# Designing a nanobody against a Terrabacteria phosphoesterase

The target is a phosphoesterase from the Terrabacteria group.

Target sequence: MNYLVISDTHSIGSKLINLISRYPGYQIIHLGDAQDDLSFLKKMNAIVVRGNCDFEGKDEIILDSIYGKMLITHGHLYNVKNRYDNIYYRGLELNCKYILFGHTHQALAQDINGHYLLNPGSLKNGTYILIEKGIPILKNDFE

Starting nanobody, numbered sequentially rather than by an antibody scheme: QVQLVESGGGLVQPGRSLRLSCAASGYDFSLMNMAWYRQAPGKQRELVASIDRLGEGDYADSVKGRFTISRDNGKNTVYLQMNSLKPEDTAVYYCNVNYSDYWGQGTQVTVSS

This is the structural model for those sequences.
Amino acid sequence: MNYLVISDTHSIGSKLINLISRYPGYQIIHLGDAQDDLSFLKKMNAIVVRGNCDFEGKDEIILDSIYGKMLITHGHLYNVKNRYDNIYYRGLELNCKYILFGHTHQALAQDINGHYLLNPGSLKNGTYILIEKGIPILKNDFE
Amino acid sequence: QVQLVESGGGLVQPGRSLRLSCAASGYDFSLMNMAWYRQAPGKQRELVASIDRLGEGDYADSVKGRFTISRDNGKNTVYLQMNSLKPEDTAVYYCNVNYSDYWGQGTQVTVSS
């Protein structure tokens, strides 16, 4: 199972379709603030969490994977613009190997004591993350 | 309404095989990533295998090399071929969409001499 992790697309439209077409069969995870992109993401059966600009949806999803559990959230409820310890501790509490968040628009991929702290950044800034067979890969090649 | 119907369970001796089936309805099945879970008595439900919409499968370490997940999009069905069964495989088996709250009734698999 491979994952395409994106965030904060803010109605990017057809460019999102172009990215998704590069990764057929990948499960799409969108970490919030999709805005007008939401209807297309639902058609593609994406896992989407609610961002601070969204009215509806789940604030947090715990996804089972063969590689370990994933904490999936936008991050606005964990003060991620100022600090990462709250969301990291939440991930440890839930025994999550992967801690996925957005909101900051700042790409991040760190392994902290066997727990991945992952932010794809905003796709508008050209960044996204792949998780391929459990291995996170930060990409900065989207134009 | 989403429905998932598991079948193919039974009582078998160690070393034997079973094939589980899961018929899905109320979904666009061709767009869904599917999974098999199991729950042994007194244990939490655990992920056993998953299959993406292109047919690529992944497996828990405890079943690698013995179990095979597959799908038939024409029949809206996902399968679990279980070979070389062990007493530790005894559980109720459930199929699911890998992140959904939609659960069927499950099918009982019992491996006993």

All structures and changes in binding described here come from computation, not from experiment.

Trial 1. Problem: What happens when the binder takes D58V in CDR2 and Y99W in CDR3? Solution: The modelled interface deteriorates sharply, and the starting design remains the running best. Binder D58 hydrogen-bonds to the target's M1 backbone and Y67 and forms a salt bridge with its K133, while binder Y99 hydrogen-bonds to target N45 and rests on I47. The variant cannot be placed reliably. Valine cannot make aspartate's polar bonds and tryptophan may be too bulky, but either mutation could be responsible.

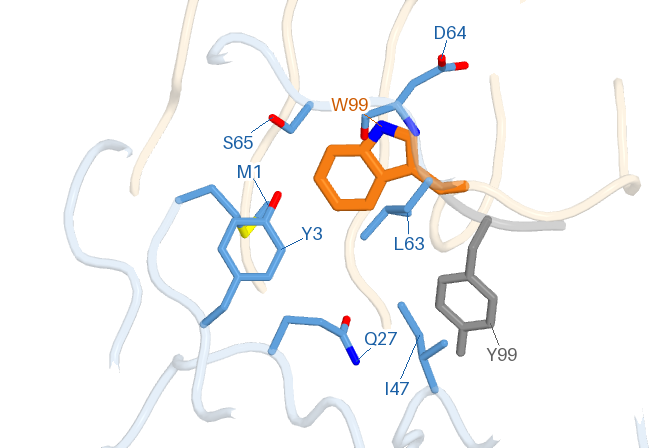
Y99W overlaid on the earlier pose near target I47, L63 and D64, with the old side chain gray, the new one orange and the target blue. Only one of the repeated predictions is pictured each time, with dashes for its possible hydrogen bonds; the text counts only contacts that most of the models share.

Trial 2. Problem: How does the binder fare with Y99G alone? Solution: It scores above the running best, and G99 is carried forward. Glycine gives up the hydrogen bond to target N45 and only grazes I47 and L63. A few other contacts go, including binder D58's bond to target Y67, but framework Y37 gains a hydrogen bond to target D64 and binder N98 settles against target M1. Removing the ring may let the nanobody seat itself differently.

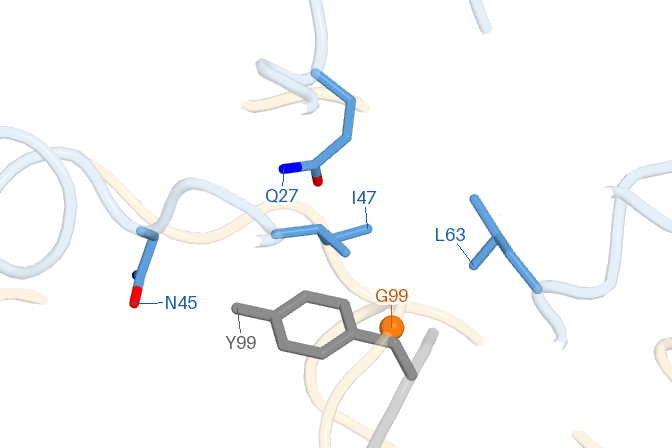
Y99G with target Q27, N45, I47 and L63.

Trial 3. Problem: What does adding a methyl group through G99A do? Solution: It is predicted to be strongly deleterious. Alanine only brushes target L63, and binder N98 loses its packing against target M1, although binder D52 regains its own. CDR3 may depend on a backbone shape that glycine adopts more easily.

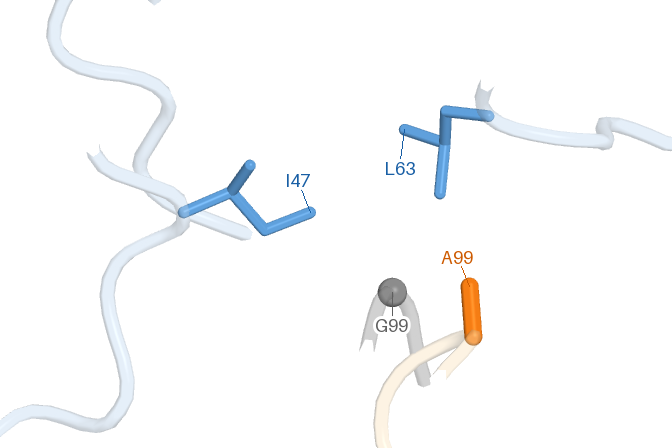
G99A beside target I47 and L63.

Trial 4. Problem: How do D52S and D58Q work together in CDR2? Solution: The pair scores far below the running best, with no dependable binding pose. Binder D52 makes only glancing contact with target M1 and G25, whereas binder D58 bonds to the target's M1 backbone and lies against I66. The longer, uncharged glutamine may disturb that fit, though this trial cannot separate the mutations.

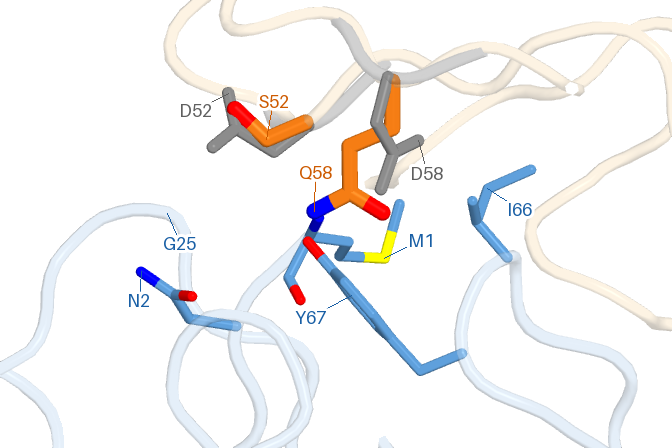
D58Q and D52S overlaid on the earlier pose near target M1, G25, I66 and Y67.

Trial 5. Problem: What follows from D101S in CDR3? Solution: The modelled interface deteriorates severely. Binder D101 forms a salt bridge with target K58, and with neutral serine the nanobody's placement becomes uncertain. The charge pair probably helps to anchor the loop.

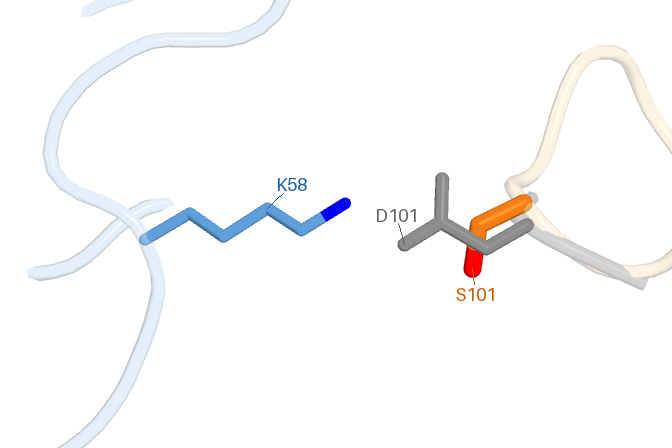
D101S overlaid on the earlier pose beside target K58.

Trial 6. Problem: What is the effect of L31Q in CDR1 with R53M in CDR2? Solution: The combination is predicted to be highly deleterious. Binder L31 lightly touches target K43, M44 and N45, and binder R53 skims target G25, Y26 and M44. The variant has no trustworthy pose, and such faint contacts do not reveal why or which mutation matters.

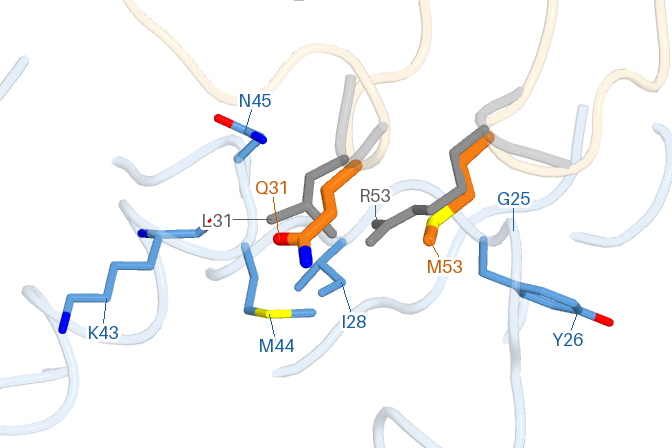
R53M and L31Q with target G25, Y26, K43, M44 and N45.

Trial 7. Problem: Where does the CDR2 pair D52S and Y59H land? Solution: It scores above the running best, and both mutations are kept. Binder S52 grazes target M1 and G25 as aspartate does, and binder H59 brushes target I66 as tyrosine does, so the contacts do not explain the gain. Because D52S is tolerated here, D58Q becomes the likelier cause of the drop in trial 4.

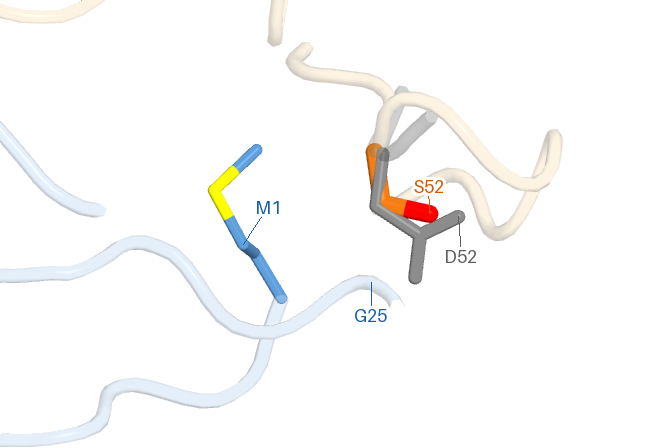
D52S near target M1 and G25.

Trial 8. Problem: What if CDR2 takes S52K and L54M? Solution: The modelled interface deteriorates greatly, leaving no convincing pose. In the running best, binder S52 sits just within reach of target M1 and G25, and binder L54 rests against target P24 and G25. Lysine may crowd the site, or flexible methionine may fit less well than leucine.

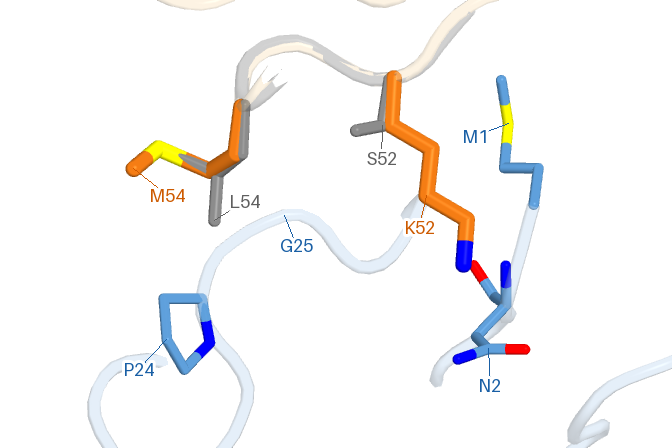
L54M and S52K overlaid on the earlier pose near target M1, N2, P24 and G25.

Trial 9. Problem: How does M32G in CDR1 compare? Solution: It scores below the running best. Methionine and glycine both make only marginal contact with target N45, so the contacts offer no explanation. Methionine may instead support the shape of its own loop.

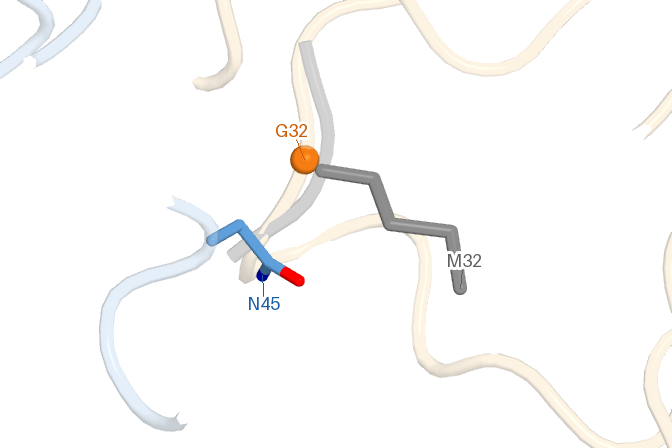
M32G beside target N45.

Trial 10. Problem: What does S52V do on its own? Solution: The mutation is predicted to be strongly deleterious. Serine's light contact with target M1 and G25 gives way to a complex that cannot be modelled with confidence. Since serine and aspartate both allow a pose, this position may prefer a short polar side chain to a branched hydrophobic one.

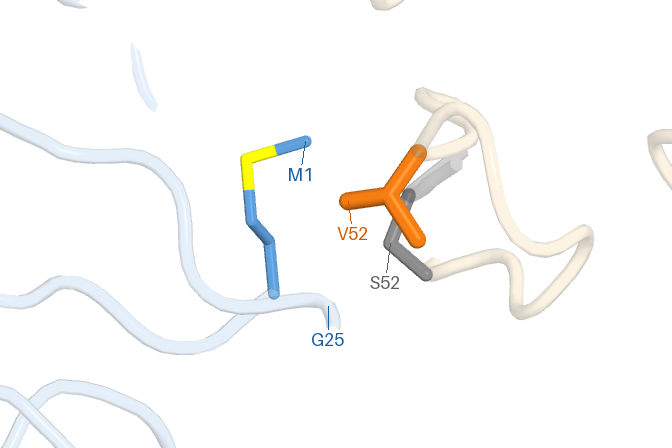
S52V with target M1 and G25.

Trial 11. Problem: How does the design respond to D58S? Solution: It scores far below the running best and has no reliable pose. Serine is uncharged and may be too short to reproduce aspartate's hydrogen bond to the target's M1 backbone and its packing against I66. This single mutation isolates the importance of binder D58, in keeping with the valine and glutamine variants.

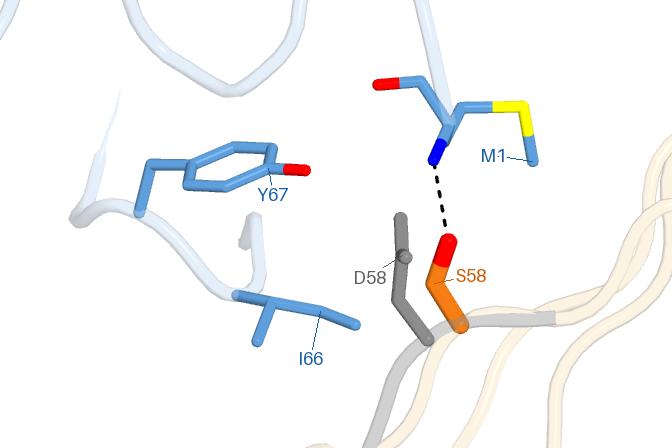
D58S with target M1, I66 and Y67.

Trial 12. Problem: What comes of placing an aromatic ring in CDR2 through L54F? Solution: The modelled interface deteriorates markedly. Leucine lies against target P24 and G25, but with phenylalanine no clear binding arrangement emerges. Both side chains are hydrophobic, so size or shape is the likely difficulty.

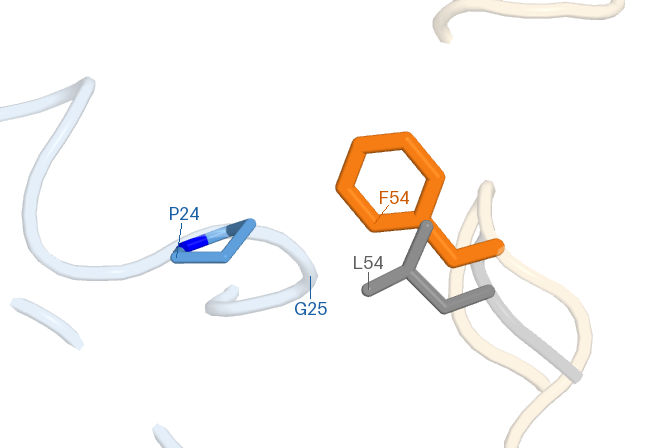
L54F beside target P24 and G25.

Trial 13. Problem: What results from S50R in CDR2 with G99F in CDR3? Solution: Together they are predicted to be severely deleterious, and the pose is uncertain. Binder S50 skims target M1 and I66, and binder G99 skims target I47, I61 and L63. Both mutations add considerable bulk. Earlier trials cast suspicion on a side chain at 99, but arginine may contribute too.

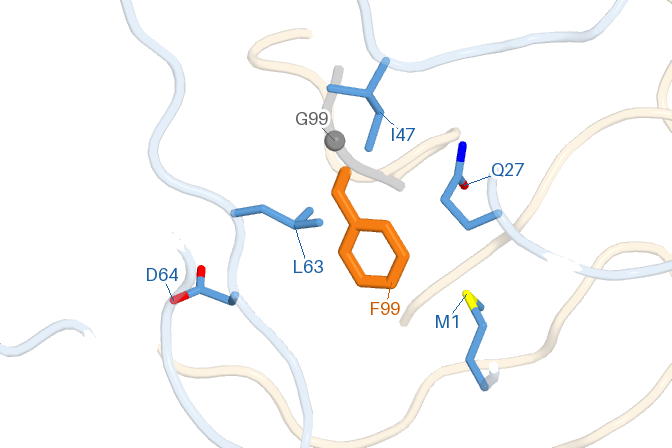
G99F overlaid on the earlier pose near target M1, Q27, I47, L63 and D64.

Trial 14. Problem: How does Y27Q in the binder's CDR1 fare? Solution: The modelled interface improves, and this variant becomes the running best. Tyrosine hydrogen-bonds to the backbone of target K42 and leans on N45, whereas glutamine merely brushes N45. The contacts do not account for the gain, but they show that a residue can make a hydrogen bond and still be dispensable.

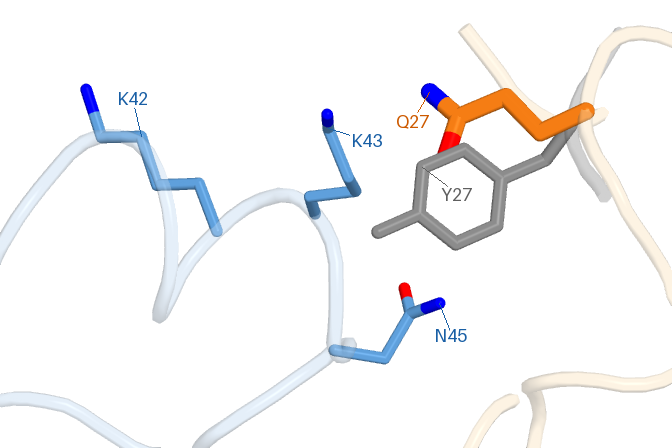
Binder Y27Q with target K42, K43 and N45.

Trial 15. Problem: What happens when L31K puts a positive charge in CDR1? Solution: The variant scores far below the running best. Leucine grazes target K43, M44 and N45, while lysine presses more closely on M44, and binder D58 loses packing against target M1. A positive charge near target K43 may be unfavorable, or the nanobody may shift at CDR2's expense.

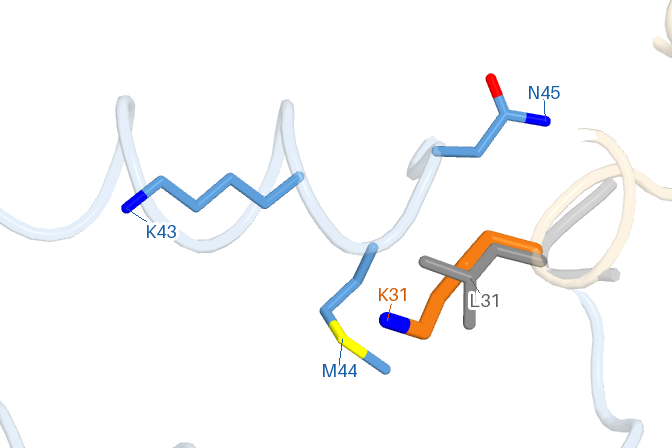
L31K with target K43, M44 and N45.

Trial 16. Problem: What do the neighboring CDR2 mutations S50K and I51M do? Solution: They are predicted to be highly deleterious. Both original residues make only slight contact with target M1, and the variant finds no dependable placement. As with S50R, a long cationic side chain may be unsuitable, though neither mutation at 50 is tested alone.

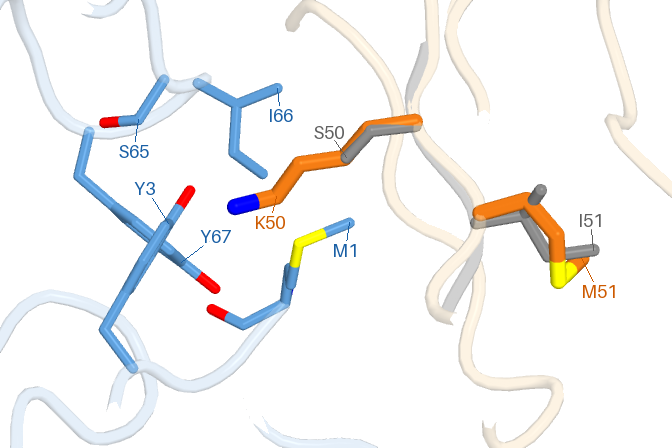
S50K and I51M overlaid on the earlier pose near target M1, Y3, I66 and Y67.

Trial 17. Problem: What about N33D in CDR1 with S50D in CDR2? Solution: The pair is predicted to be beneficial and joins the running best. Binder residue 33 stays against target M1 and trades its hydrogen bond to target Q27 for packing. Binder D50 and S52 now rest on target M1, although binder D58 loses packing there. Hydrogen bonds also form from the binder's L31 backbone to target N45 and from binder R53 to the target's M44 backbone. The acids may suit the positive amino terminus at target M1, but neither can be credited alone.

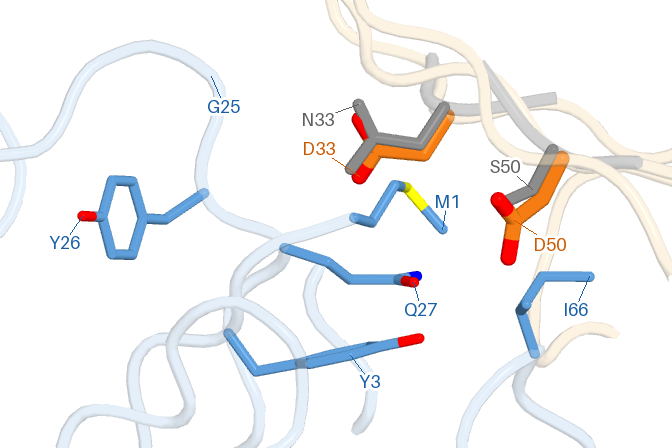
N33D and S50D with target M1, Y3, Q27 and I66.

Trial 18. Problem: How does L54F behave now that the binder carries Y27Q, N33D and S50D? Solution: It again scores far below the running best, so leucine stays. This time phenylalanine is placed against target P24 and G25, the same partners as leucine. The contacts leave the drop unexplained, though its recurrence suggests that the ring fits this patch poorly.

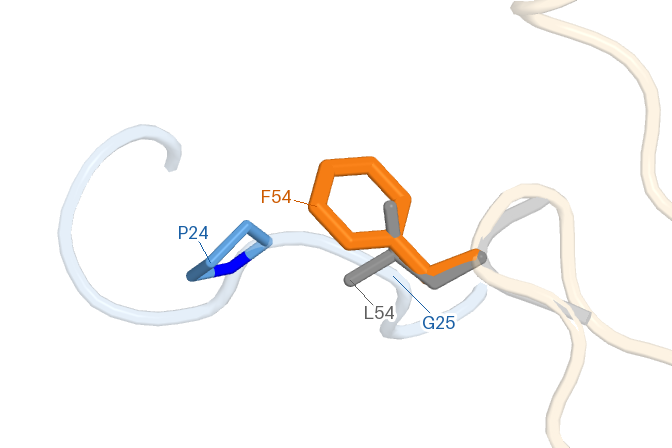
L54F with target P24 and G25.

The overall best is the design from trial 17, carrying Y27Q, N33D, S50D, D52S, Y59H and Y99G. It scores far above the starting nanobody, and its interface is predicted with confidence.

Final sequence: QVQLVESGGGLVQPGRSLRLSCAASGQDFSLMDMAWYRQAPGKQRELVADISRLGEGDHADSVKGRFTISRDNGKNTVYLQMNSLKPEDTAVYYCNVNGSDYWGQGTQVTVSS

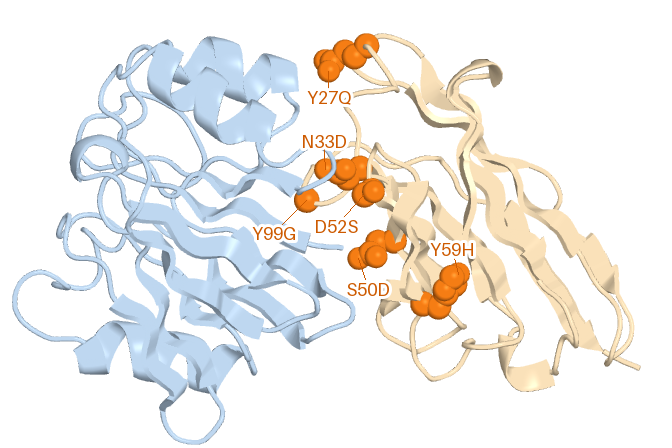
The whole final complex, with the target pale blue, the binder pale orange and the side chains that differ from the start as orange spheres.

The predictions favor a binder that surrounds target M1 with short polar or acidic side chains, here D33, D50, S52 and D58. Aspartate is especially well supported at binder 58, where it hydrogen-bonds to the target's M1 backbone and Y67, and at binder 101, where it pairs with target K58. Leucine is favored at binder 54, against target P24 and G25, and at binder 31, against target M44. Glycine is preferred at 99, and glutamine over tyrosine at binder 27. The rest of the modelled interface comes from framework Y37 and L47 along target D64 to I66, binder R53 bonding to the target's M44 backbone, and binder N98 bonding to target Q27.

In the binder, the predictions disfavor removing the acid at 58 or 101, adding even a methyl group at 99, and placing phenylalanine at 54, valine at 52, lysine at 31 or, less severely, glycine at 32. Long positive side chains at 50 and 52 also look unfavorable, although that evidence comes only from paired mutations.